Side-chain edits in a minibinder for a DUF4286 family protein

The starting design was a 91-residue helical minibinder that lay with its third helix against a DUF4286 family protein from Chitinophagaceae.

Target sequence: MYIVVHHDIADTEDFWASAQRNLPRLPEGGVKRIVNLFPNQSMDKCTCVWEADSIENLDKYLREKVGDSSRESYYQINEATAVGLFG

Starting binder: MNKELLRQMKETLELIKEQHEDLMRRLEENRGTEEASMIKELIQFAEQLMMNMRQLIAALEDGSGSEKDLRIKYYAATVQVSFLIDKIKRE

Here is the predicted structure of the unmutated complex.
């Protein structure tokens, strides 16, 4: 499934260092890949699209990798009505 | 000046340049095909990443802005490079 994630990033250096380390190692734990990455100008908010087996798997993955550095909110994309999901 | 960060930025810029050169060759081989449109999009992405890396390098060399901010932006740029490489592999 495809999932929208909104990151609210409290520790920007830790968050981005963790992203650098961990994203090249996917797939892992039911998380397949990141599709889009849209940080704000201050780098303390980021909106992403992920491919994963479930929101639960994605939340567990993000908690393990970035834990206290950020808060996340999620919703599943309606693939039938989405525009721009693959390009 | 953080010499290790500067070295890493320059290394990353060279990696992006290699991807860009490979994409340019693939475009020439696929001109007029359905794949050409996607290859052009990847070329634009690589060119954007090169521009961003050059700006980060220049800022670090000039001493403009905080080193911490430049390091964060560099980490984010390396994430984008991973996206580029992954998209190239999928094509």
């Amino acid at each position: 499934m495809y999932i929208v994630v909104h990151h609210d990033i409290a520790d920007t250096e830790d968050f981005w260092a963790s992203a650098q380390r961990n994203l090249p190692r996917l797939p892992e734990g039911g998380v397949k890949r990141i599709v889009n990455l849209f940080p704000n100008q201050s780098m303390d908010k980021c909106t992403c699209v992920w491919e994963a087996d479930s929101i639960e798997n994605l939340d567990k993955y993000l908690r393990e990798k970035v834990g206290d550095s950020s808060r996340e909110s999620y919703y599943q994309i309606n693939e039938a009505t989405a525009v721009g999901l693959f390009g | 000046m953080n010499k290790e960060l500067l070295r890493q930025m320059k290394e990353t810029l060279e990696l992006i340049k290699e991807q860009h050169e490979d994409l340019m060759r693939r475009l020439e081989e696929n001109r007029g095909t359905e794949e050409a449109s996607m290859i052009k999009e990847l070329i634009q992405f690589a060119e954007q990443l090169m521009m961003n890396m050059r700006q980060l390098i220049a800022a670090l060399e000039d001493g403009s802005g905080s080193e911490k901010d430049l390091r964060i932006k560099y980490y984010a740029a390396t994430v984008q490079v991973s996206f580029l490489i992954d998209k190239i592999k999928r094509e």

Binder residues I72, Y75 and A76 gathered around target W16, on a helix. Further along, binder V79 and F83 reached the target's strand residues, and binder R90 sat near the like charge of target R33. All structures and binding effects here, however plausible, were computed rather than measured. Edits always refer to the binder.

1. The first mutant was Y75Q/F83S. The tyrosine had rested on target W16, A17 and Q20, and the phenylalanine on target I34, N36 and L37. The change was predicted to help binding greatly, and it became the current lead. Glutamine kept the tyrosine's partners, while serine hydrogen-bonded to the backbone of target I34 and V35. Shedding aromatic bulk may have seated the helix better, though neither edit was tested alone.

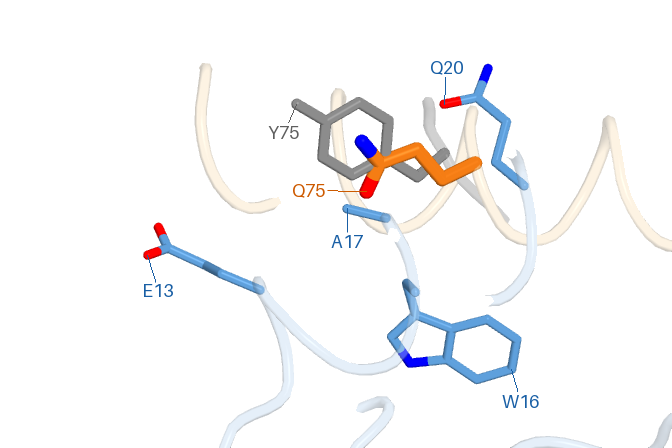
Y75Q beside target W16, A17 and Q20, with the old side chain gray, the new one orange and target residues blue. In every panel, a dashed line is a polar contact in that particular model; some don't hold up in repeat predictions, and the text doesn't count them.

2. Q75R/A76S altered two neighbors of target W16, the first also touching target A17 and Q20. This mutant showed a loss in computed affinity. Both new residues kept those partners, but binder S83 lost its hydrogen bond to target V35, perhaps because the helix shifted.

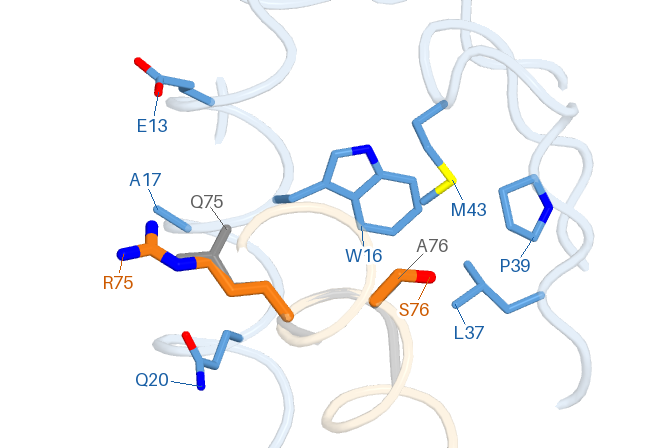
Q75R/A76S near target W16, A17 and Q20.

3. D86E/R90T replaced an aspartate salt-bridged to target R33 and an arginine salt-bridged to target E51. The pair was expected to lower affinity. Glutamate still touched target R33, but threonine made no lasting contact. Both bridges were gone, which may explain the cost.

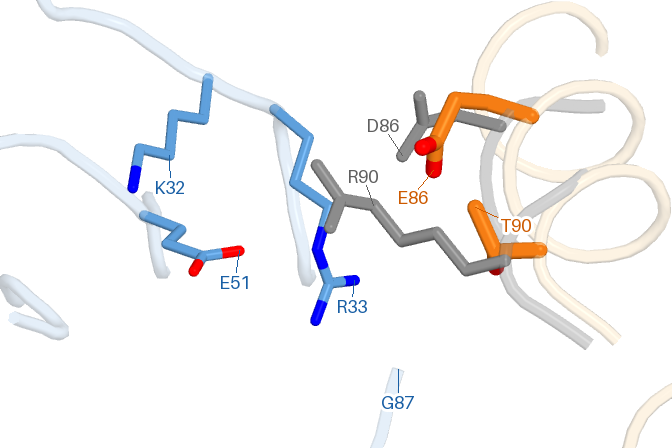
D86E/R90T with target R33 and E51.

4. In Q75W/Q80F, the first glutamine had lain against target W16, A17 and Q20, and the second had hydrogen-bonded to the backbone of target L37. Placed in the current lead, these edits shifted predicted binding sharply for the worse. The binder could not be placed reliably, so crowding by the two rings is only a guess.

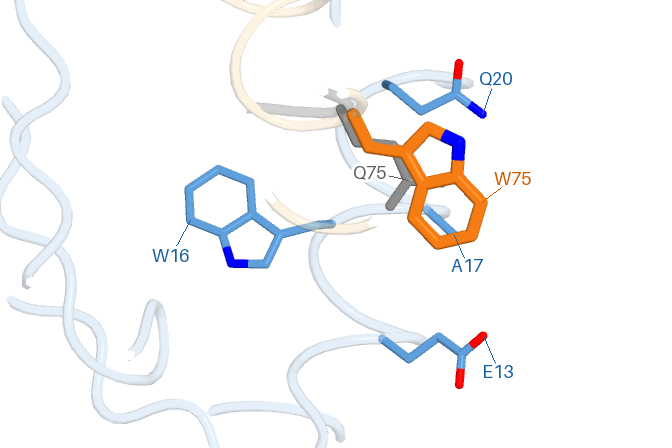
Q75W with target W16, A17 and Q20.

5. L42A/D86V changed a second-helix leucine touching target F86, along with the aspartate paired with target R33. The change was predicted to hurt binding badly. The binder sat differently, with alanine making no stable contact and valine grazing target L23 and P24. The original pair may have helped hold its orientation.

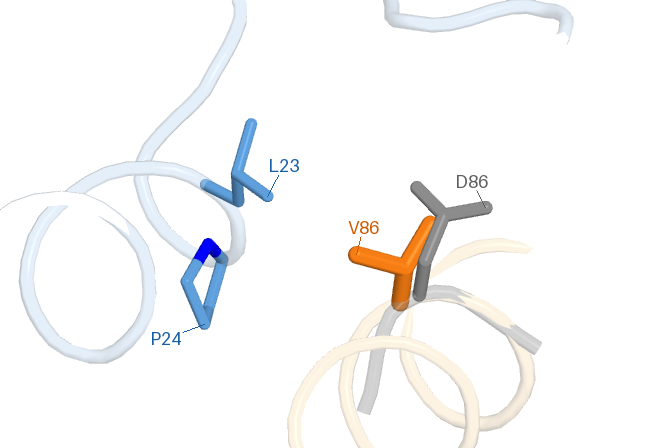
D86V near target L23 and P24, with the old binder laid onto the new pose.

6. D86K/K87I swapped the same aspartate and a lysine that had touched target F86 and hydrogen-bonded to the backbone of target V35. The modelled result was a large loss in affinity. The new lysine bonded to the backbone of target L23, P24 and L26, while isoleucine only brushed target R33. Repulsion from that arginine and the missing strand hydrogen bond could both have contributed.

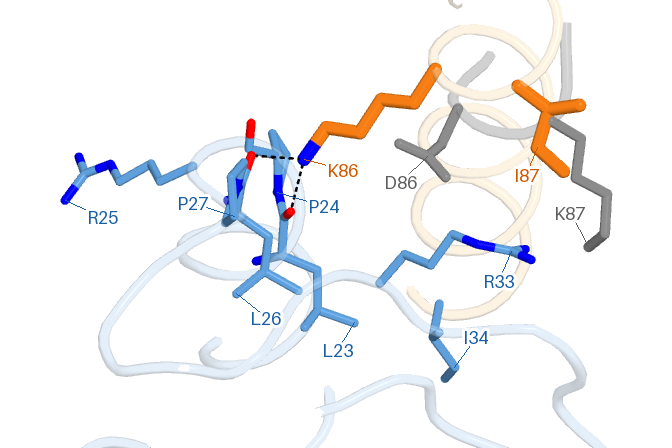
D86K/K87I among target L23, P24, L26 and R33.

7. D86W/R90W put tryptophans in place of the charged partners of target R33 and E51. Affinity was expected to fall. Binder W86 leaned on target K32 and R33, but binder W90 found no steady partner. The added surface apparently did not make up for the charge pairing.

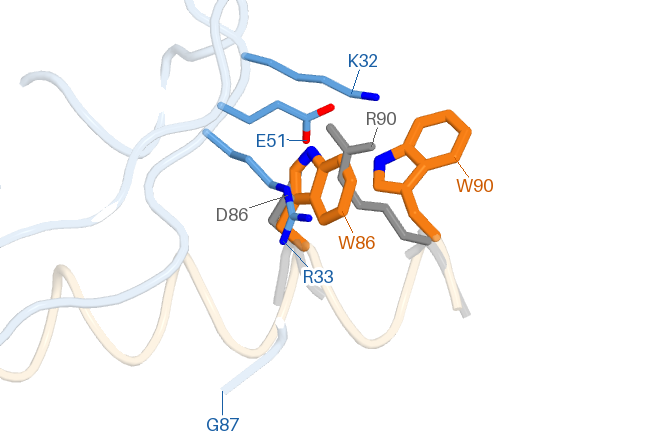
D86W/R90W with target K32, R33 and E51.

8. T78Y enlarged a residue that had rested against target Q20. It left predicted binding about where it was and was not kept. Tyrosine also reached target P24, but contacts elsewhere with target F86 and V35 dropped away, possibly cancelling any benefit.

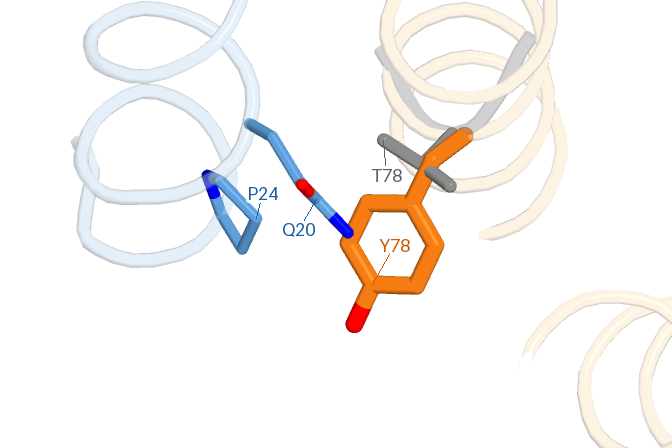
T78Y beside target Q20 and P24.

9. L42Q/K87M replaced two residues touching target F86, the lysine also bonding to the backbone of target V35. The change was predicted to hurt binding. Glutamine had no consistent contact, and methionine merely skimmed target R33. A looser hold on the target's strand and terminal loop was a plausible cause.

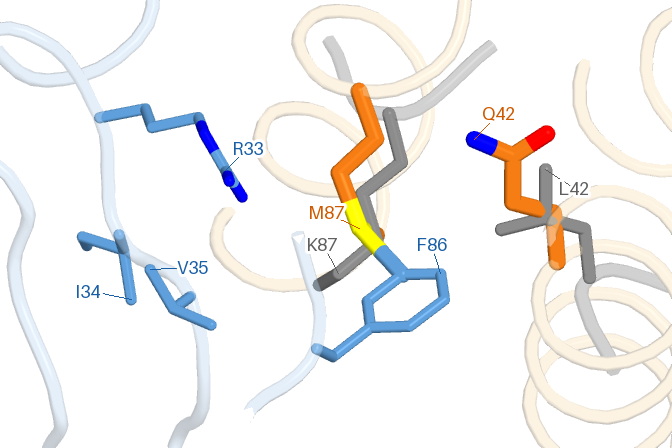
L42Q/K87M with target R33, V35 and F86.

10. E41K/E91Q removed two glutamates, the first against target F86 and the second at the binder's tip without a regular partner. This mutant gained computed affinity and became the current lead. Lysine still touched target F86, glutamine stayed free, and binder D86 lost its salt bridge to target R33. These contacts did not explain the gain, though the more positive overall charge might have mattered.

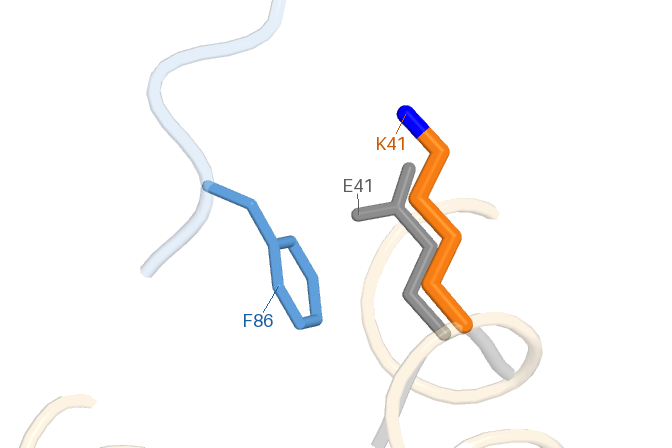
E41K beside target F86.

11. I72L reshaped a side chain nestled among target T12, E13, W16 and M43. It was expected to leave affinity essentially intact and was not carried forward. Leucine kept the same neighbors, and binder M38 picked up target G87. The patch seemed to accept either aliphatic shape.

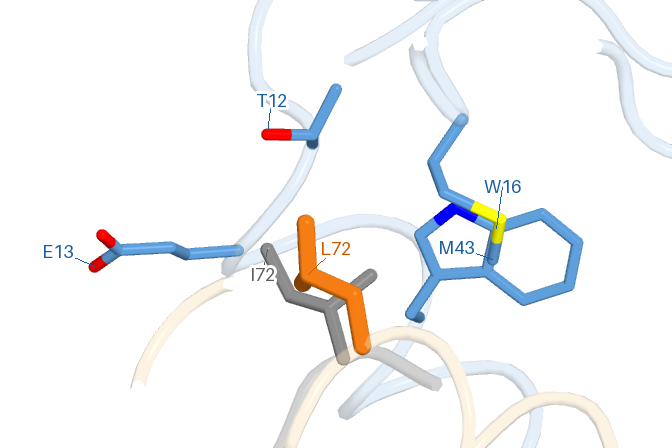
I72L among target T12, E13, W16 and M43.

12. D86L changed only the aspartate, which in the current lead still lay against target R33. Predicted binding shifted very unfavorably. The binder adopted another pose, with leucine on target L23. Since the lead already lacked the salt bridge, a short acidic side chain near that arginine seemed to matter even without close pairing.

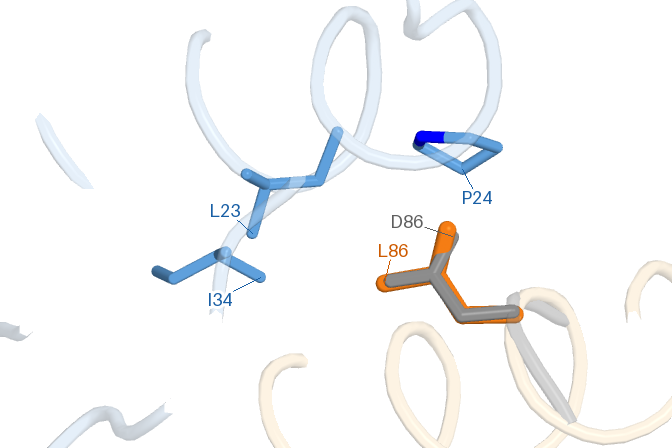
D86L near target L23, P24 and I34, with the old binder laid onto the new pose.

13. F45Q/K87R replaced a phenylalanine that grazed target F86 and the lysine contacting target V35, F86 and G87. The change hurt modelled binding. Glutamine made no stable contact. Arginine kept the backbone bond to target V35 but lost target G87, and binder S83 lost its own bond to target V35. Either poorer arginine fit or the missing ring could have been responsible.

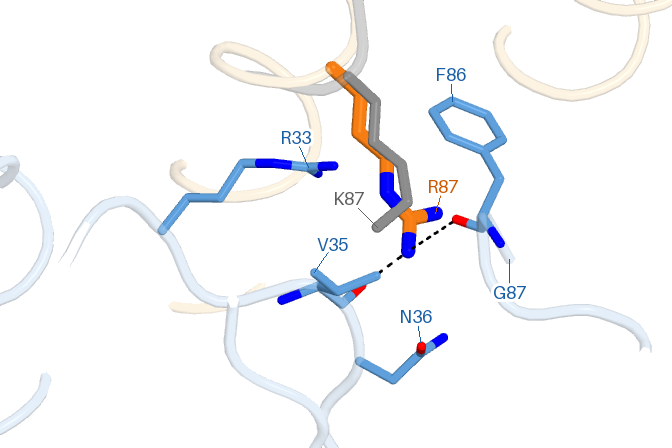
K87R with target R33, V35, F86 and G87.

14. K87M/R90Q neutralized that lysine and the arginine paired with target E51, both close to target R33. The outcome was a loss in predicted affinity. Methionine touched target F86 without the backbone bond, and glutamine scarcely reached target R33. The lost polar contacts probably outweighed any relief from repulsion.

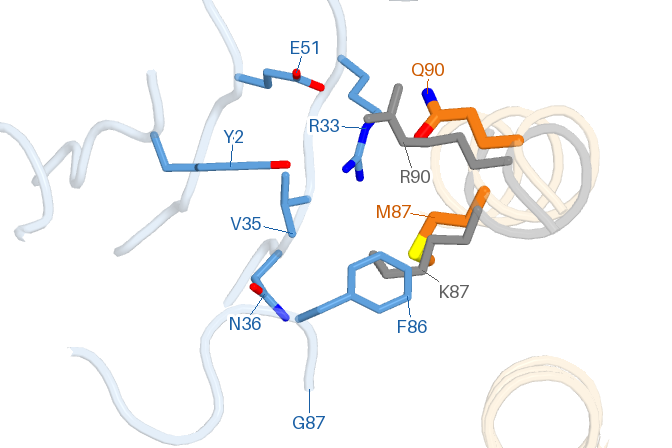
K87M/R90Q with target R33, V35, E51 and F86.

15. A76M/V79L enlarged an alanine facing target W16 and a valine tucked against target A19, I34 and L37. The pair was expected to lower affinity steeply. No dependable pose emerged to show new contacts, but these central positions may have had little room to spare.

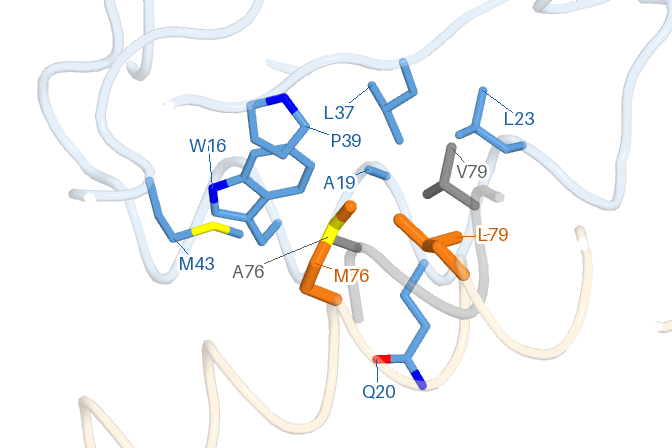
A76M/V79L among target W16, A19, L23 and L37.

16. K41V/Q80L exchanged the lysine on target F86 and the glutamine bonded to the backbone of target L37. In the current lead, this shifted computed binding unfavorably. Both replacements kept their packing partners, but the glutamine's hydrogen bond vanished, as did those from binder S83. Leucine's inability to bond through its side chain was a likely factor.

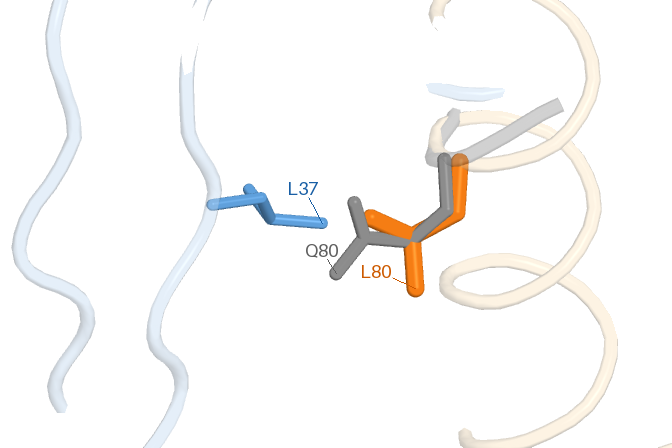
Q80L beside target L37.

17. S83I replaced the serine hydrogen-bonded to the backbone of target I34 and V35. The change was predicted to help binding, and it became the current lead. Isoleucine packed against target I34 and N36, binder V79 reached target L23, and binder D86 regained its salt bridge. Branched nonpolar packing apparently offered more here than serine's hydrogen bonds.

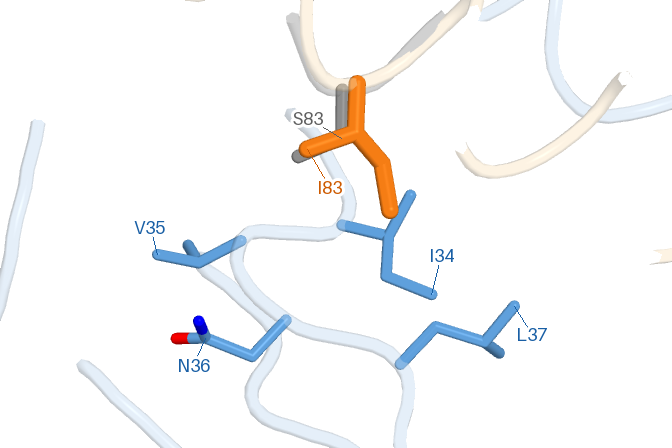
S83I with target I34, V35, N36 and L37.

The best design overall was mutant 17, which carried E41K/Y75Q/F83I/E91Q relative to the start. It had a confidently modelled interface and far better predicted binding than the starting design.

Final binder: MNKELLRQMKETLELIKEQHEDLMRRLEENRGTEEASMIKKLIQFAEQLMMNMRQLIAALEDGSGSEKDLRIKYQAATVQVSILIDKIKRQ

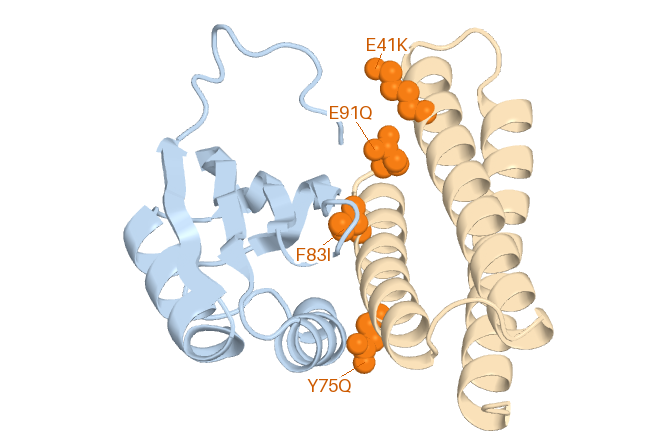
The final complex, with the target pale blue, the binder pale orange and side chains that differ from the start as orange spheres.

For this target, the predictions favor a helix running from target W16 to the strand at target R33 through L37. On the binder, that means isoleucine or leucine at 72, compact A76 and V79 in the center, and isoleucine at 83 against the strand. Glutamine suits 75, while Q80 and K87 supply hydrogen bonds to the target backbone. Aspartate is favored at 86, facing target R33, with arginine nearby at 90. From the second helix, binder M38 and K41 cover target F86.

The clearest thing to avoid is replacing binder D86, since every mutant that did so had weaker predicted binding, although only leucine was tested alone. On the evidence of paired edits, the predictions also disfavor extra bulk at binder 76 and 79, aromatics at 75 and 80, and nonpolar side chains at 80 or 87 that give up the backbone hydrogen bonds.